Target, a GCN5 family acetyltransferase from Pseudomonadota: MPHDTVIRPVQPGDLDALINLIADHAAYERATVDRENLRSALPKHIFGDAVRALILVADRAGDMIGYLSAAREFSTWNAANYLHMDCLYLAPTCRGDGIGGLLMKAAARYAADHDLGWMEWQTPDWNTGAIRFYERLGAVAKSKFRFSVAVKDLSAGEPEPACLDIA

Starting design, a 72-residue minibinder: MRRAQLYRYTLRDKNPPEVAEAFAEVLRELGLPVGGDAAYTMEEILETRRRVRERLGIDLTLEIVPAPAGAR

Predicted starting complex, target first:
Amino acid sequence: MPHDTVIRPVQPGDLDALINLIADHAAYERATVDRENLRSALPKHIFGDAVRALILVADRAGDMIGYLSAAREFSTWNAANYLHMDCLYLAPTCRGDGIGGLLMKAAARYAADHDLGWMEWQTPDWNTGAIRFYERLGAVAKSKFRFSVAVKDLSAGEPEPACLDIA
Amino acid sequence: MRRAQLYRYTLRDKNPPEVAEAFAEVLRELGLPVGGDAAYTMEEILETRRRVRERLGIDLTLEIVPAPAGAR
């Protein structure tokens, strides 16, 4: 049972603590993040006029011990918006305390309030603990490949020398 | 001009029943609306939580999410 915990949207004064959690999360998944880029670029997407993402934090007695980030996405097949969860991370000492469930329930409450009828997310296949946690919440896993490519590598065509003189 | 961001809170089922009552009492003392559709600033919710924790001497877990657009 989590005690004396506030699950709440991140506030501007939390930024440094949030960046630390994001960096810890990336390290847990054997990745890195650019902290200076996060400090300079993240605020416009989570605060202010052009909010793109919801970030919820778990604050226990002044310690930020976890976060969840999510954004609205559109499903063409369902002709409806849904909530996509991009991140869920808990400090190691807080795992098993029910904090992840509180974060997920707050995200679901947000989704219901905004007419988002379902949630989707991904987790690495090696993270069996997270998979068990999500299955206990009633989530159904589906296998897919996640692809990415730099936009410039698809949108840039090599100019043909002869074509430069036609126009 | 920016409008103040509004939020809603949820008390967890495992809080003692007197917590919900105390929350309502403190909201009224602060001159704030009480009810399932009410929305508040972050400061209003956190101050209400602080007073309830002090009054009851308890651990108090709650969840806060942004309110839908146009709520107040």

The site comprised the target's N-terminal loop and strand (Pro2 to Gln11), a helix face running from Leu102 to His114, and neighbours such as Asp49 and Leu54. The binder's second strand paired with the target's N-terminal strand, flanked by contacts from the binder's first strand and second helix. All structures and binding outcomes here were computed, not measured. Each variant was made from and compared with the incumbent, the best design up to that point.

Met42→Trp enlarged a residue in the binder's second helix that lay against target Arg8, Pro9 and Gln11. The variant ranked far lower than the starting design and could not be placed reliably on the target. The rigid indole may have been too bulky for a space that suited flexible methionine.

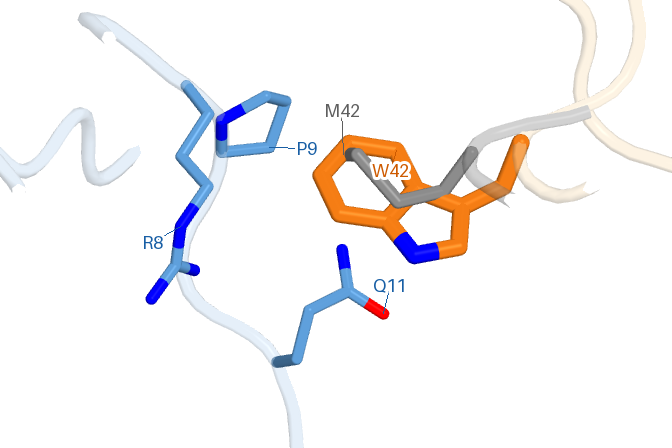
Met42→Trp beside target Arg8, Pro9 and Gln11, with the old side chain gray, the new one orange and target residues blue. These views use one predicted model apiece and draw its polar contacts as dashes; the discussion ignores those that don't recur across predictions.

Thr61→Tyr replaced a second-strand threonine that touched target Thr5 and hydrogen-bonded to the target backbone at Pro2, Asp4 and Thr5. Predicted binding was reduced, and the binding mode became uncertain. Tyrosine probably held its hydroxyl too far out to make the same bonds.

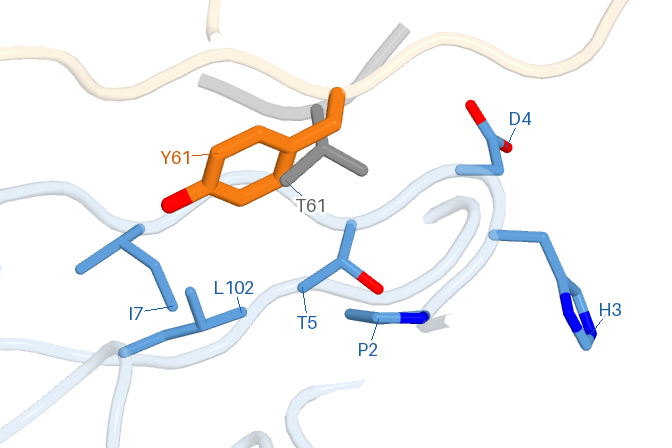
Thr61→Tyr with target Pro2 to Thr5, Ile7 and Leu102.

In the first strand, Tyr7→Gln removed a side chain that rested on target Pro9 and hydrogen-bonded to target Gln11. This was predicted to be strongly deleterious, and no well-defined complex emerged. Glutamine can still form hydrogen bonds, so the aromatic ring was the likelier loss.

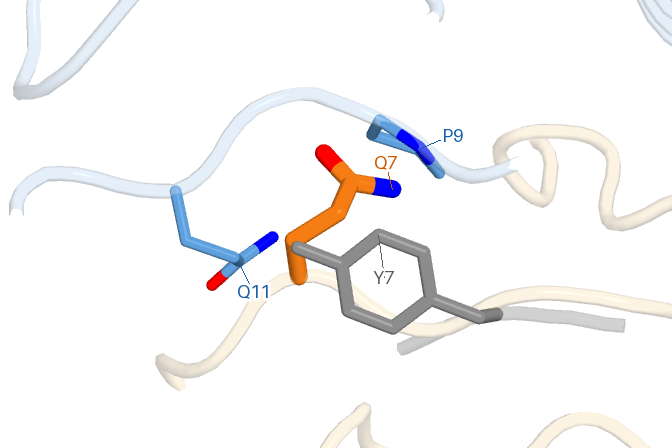
Tyr7→Gln overlaid on the incumbent's pose, near target Pro9 and Gln11.

Glu63→Ile changed a second-strand residue lying against target Ile7 and Ala106. Predicted binding was greatly improved, and the variant became the incumbent. Ile63 kept both contacts and added target Lys105, suggesting that this largely nonpolar patch between strand and helix preferred hydrocarbon to a carboxylate. Elsewhere, binder Arg8 gained a salt bridge to target Asp113, and binder Pro68 moved from that aspartate to target His114.

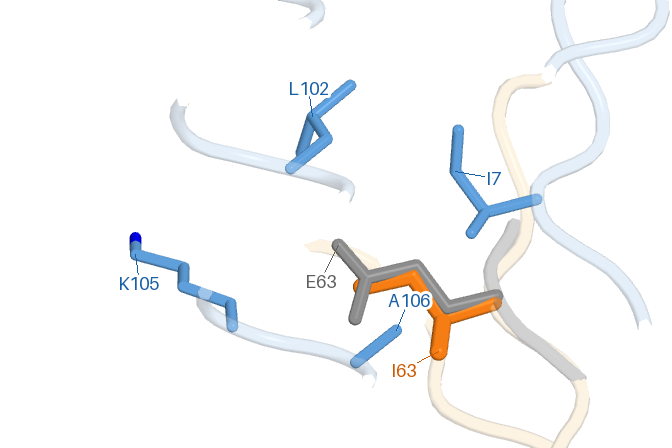
Glu63→Ile among target Ile7, Leu102, Lys105 and Ala106.

Arg12→Pro altered a loop residue that had no persistent target contact in the incumbent. It ranked higher and was carried forward. Pro12 and binder Thr61 both settled against target Leu102, although Thr61 lost its hydrogen bond to target Thr5. Proline may have stiffened the loop while offering the leucine a compact nonpolar partner.

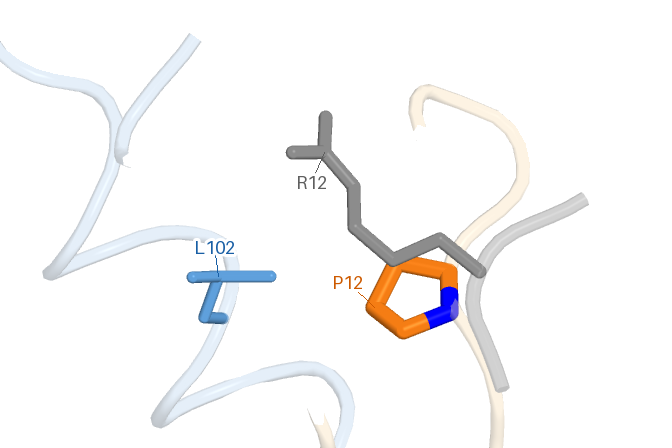
Arg12→Pro next to target Leu102.

Asp37→Arg reversed the charge of another loop residue without a stable partner on the target. The mutation was predicted to be neutral and was not kept. Arginine found no partner either, which probably explains why the charge mattered little.

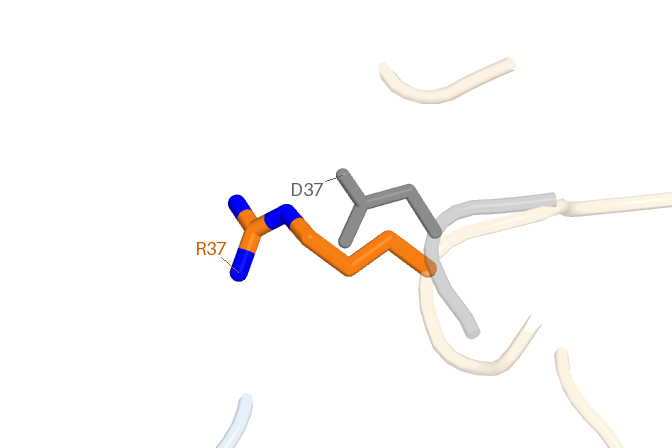
Asp37→Arg, with no target residue near enough to draw.

Ile64→Arg introduced a charge where the second strand covered target Val6, Arg8 and Pro9 and paired with the backbone of target Ile7. The variant was predicted to bind much worse, with no dependable placement. A long cation likely fitted poorly into this close packing, especially beside the target's own arginine.

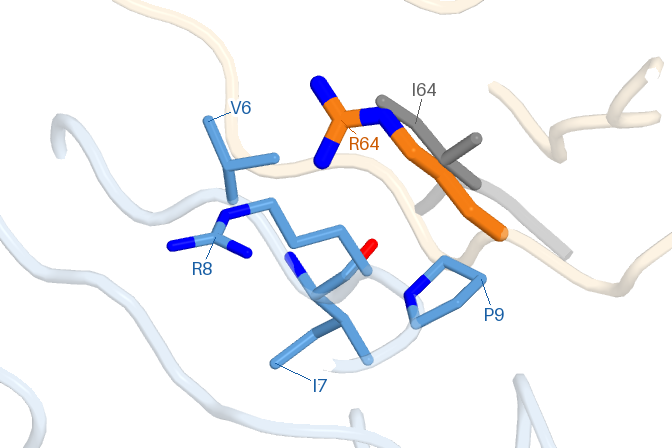
Ile64→Arg overlaid on the incumbent's pose, with target Val6 to Pro9.

In the loop before the second strand, Asp59→Pro replaced an acid that touched target His3 and the likewise negative Asp4. Predicted binding improved, making this the new incumbent. Pro59 retained those contacts and reached target Pro2, while binder Leu60 gained a backbone hydrogen bond with target Thr5. Relief of charge repulsion and a more ordered entry into the strand may both have contributed.

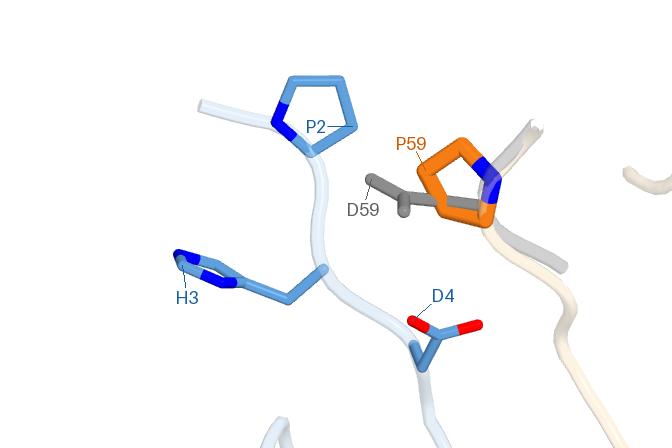
Asp59→Pro alongside target Pro2, His3 and Asp4.

Leu60→Lys changed the adjacent strand residue, whose backbone bonded to target Asp4 and Thr5. It ranked far lower and gave no trustworthy complex. Those backbone contacts do not explain the result, but the leucine side chain may have supported the binder's own fold.

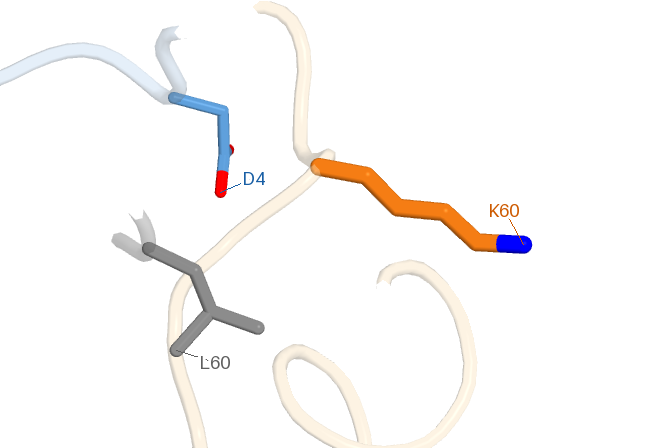
Leu60→Lys overlaid on the incumbent's pose, near target Asp4.

Leu60→Thr put a small, branched, polar residue at the same position beside target Asp4 and Thr5. This variant was predicted to bind worse. Thr60 kept the bond to target Asp4 but paired with target His3 instead of Thr5, and binder Pro59 lost target Pro2. Threonine's preference for strands may have preserved a pairing without replacing leucine's nonpolar bulk.

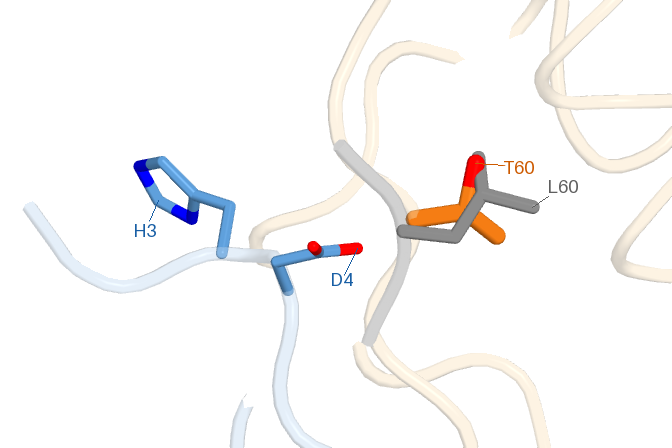
Leu60→Thr with target His3 and Asp4.

Further along the strand, Val65→Asp replaced a side chain nestled against target Ala106 and Tyr110. Predicted binding was sharply reduced. Asp65 formed a salt bridge with target Arg109, but the binder shifted, and its Arg8 and Tyr9 lost their contacts with that arginine. The ion pair apparently could not repay the lost nonpolar packing.

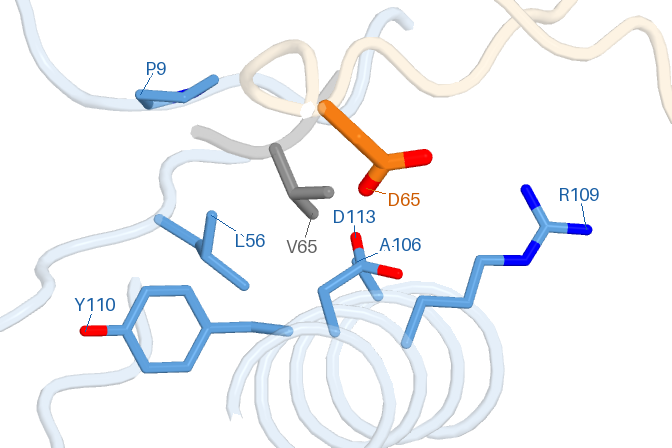
Val65→Asp with target residues including Ala106, Arg109, Tyr110 and Asp113.

Pro66→Glu exchanged a second-strand ring that sat among target Pro9, Leu54 and Tyr110. The mutation was predicted to be deleterious. Glu66 retained only the tyrosine contact, and the backbones of binder Tyr9 and Gly36 lost their bonds to target Arg109. A flexible acid was probably a poor match for this hydrophobic cluster.

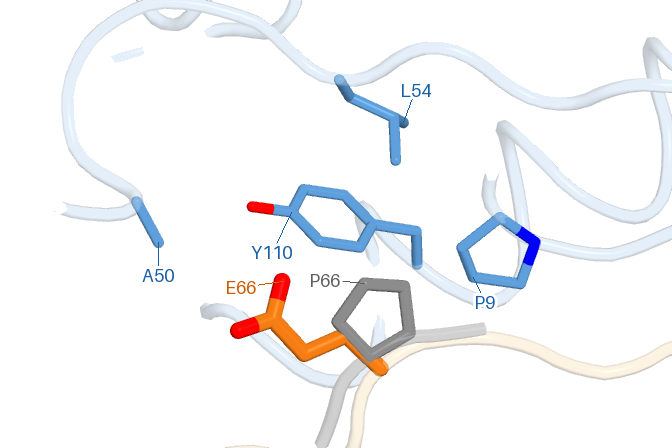
Pro66→Glu among target Pro9, Ala50, Leu54 and Tyr110.

Ile63→Leu moved the branch point of the side chain facing target Ile7, Lys105 and Ala106. Predicted binding was essentially unchanged, so isoleucine stayed. Leucine held the same contacts and also reached target Leu102, suggesting that nonpolar character mattered more here than exact shape.

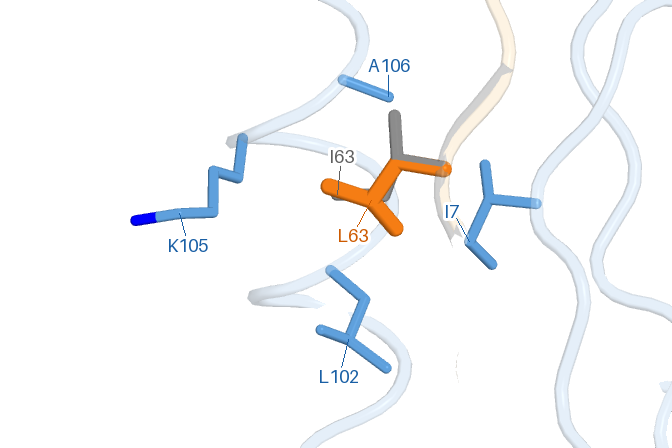
Ile63→Leu with target Ile7, Leu102, Lys105 and Ala106.

Val65→Glu placed a longer acid where valine met target Ala106 and Tyr110. The variant ranked far below the incumbent. Glu65 touched target Ala106 and Arg109, but lost the tyrosine and approached the negative charge of target Asp113. Both acids thus gave up the Tyr110 contact, a plausible shared cause, with repulsion perhaps adding to glutamate's cost.

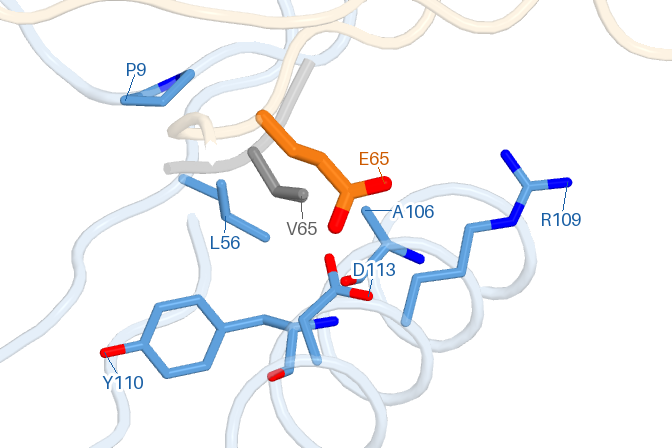
Val65→Glu with target residues including Ala106, Arg109, Tyr110 and Asp113.

Tyr7→His substituted a smaller, more polar ring for the one leaning on target Pro9. It was predicted to bind much worse, and its position on the target was unresolved. Together with the glutamine variant, this pointed to a need for tyrosine's broad ring, whether against the proline or within the binder.

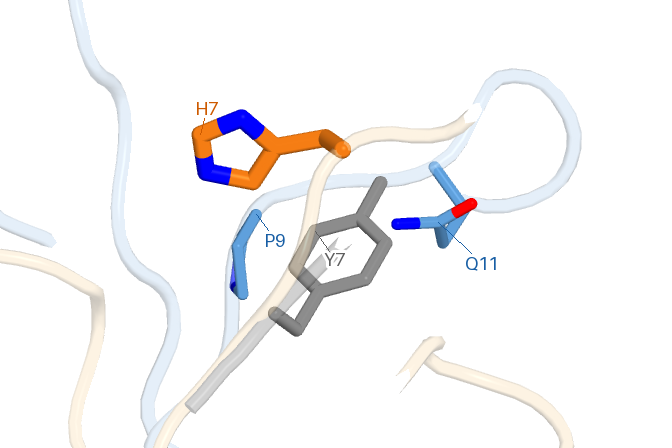
Tyr7→His overlaid on the incumbent's pose, near target Pro9 and Gln11.

Leu60→Gln brought an uncharged amide to the residue whose backbone engaged target Asp4 and Thr5. The change was predicted to be highly deleterious and left no convincing binding mode. Lysine, threonine and glutamine are all more polar than leucine, so lost hydrophobic support fitted the series better than charge alone.

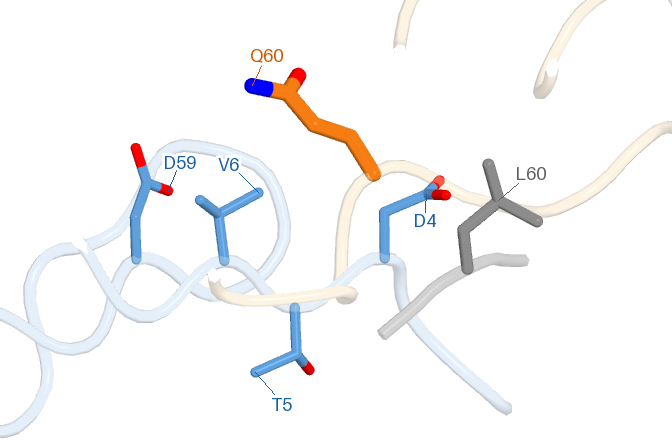
Leu60→Gln overlaid on the incumbent's pose, with target Asp4, Thr5, Val6 and Asp59.

In the second helix, Arg53→Lys swapped the cation that touched and formed a salt bridge with target Asp4. The variant ranked about level with the incumbent and was not adopted. Lysine preserved both interactions, so either positive side chain seemed sufficient.

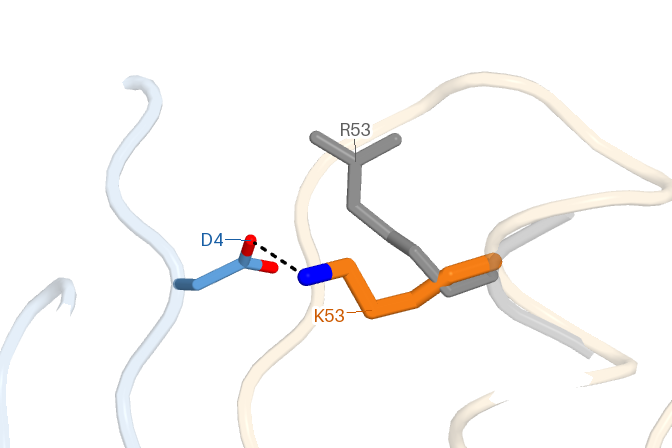
Arg53→Lys facing target Asp4.

Ile64→Val trimmed the side chain covering target Val6, Arg8 and Pro9. This was predicted to be neutral, and the incumbent stood. Val64 lost target Val6 but kept the other packing and the backbone pairing with target Ile7. Unlike arginine, a smaller branched hydrocarbon appeared to supply what the position needed.

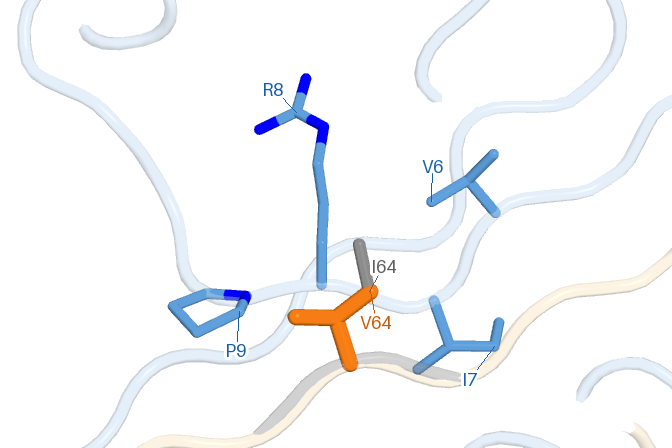
Ile64→Val against target Val6 to Pro9.

The best design overall carried Arg12→Pro, Asp59→Pro and Glu63→Ile. It ranked far higher than the starting design, and its interface was predicted with confidence.

Final design: MRRAQLYRYTLPDKNPPEVAEAFAEVLRELGLPVGGDAAYTMEEILETRRRVRERLGIPLTLIIVPAPAGAR

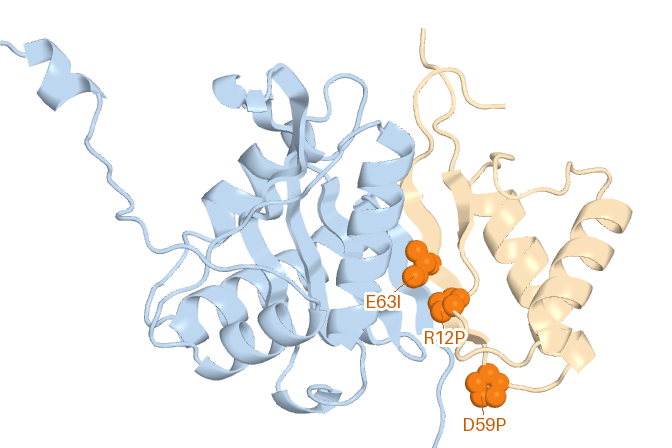
The final complex, with the target pale blue, the binder pale orange and side chains that differ from the start as orange spheres.

Against this target, the predictions favored a binder strand whose backbone, at positions 60, 62 and 64, paired with target Thr5 and Ile7, and whose side chains were mostly nonpolar. That meant leucine at 60, isoleucine or leucine at 63, isoleucine or valine at 64, valine at 65 against target Ala106 and Tyr110, and proline at 66 against target Pro9, Leu54 and Tyr110. Around the strand, they favored binder Tyr7 on target Pro9, prolines at 12 and 59 beside target Leu102 and the target's N-terminal loop respectively, and arginine or lysine at 53 facing target Asp4. They disfavored acids at binder positions 59, 63, 65 and 66, polar residues at 60, arginine at 64, glutamine or histidine at 7, and large aromatics at 42 and 61.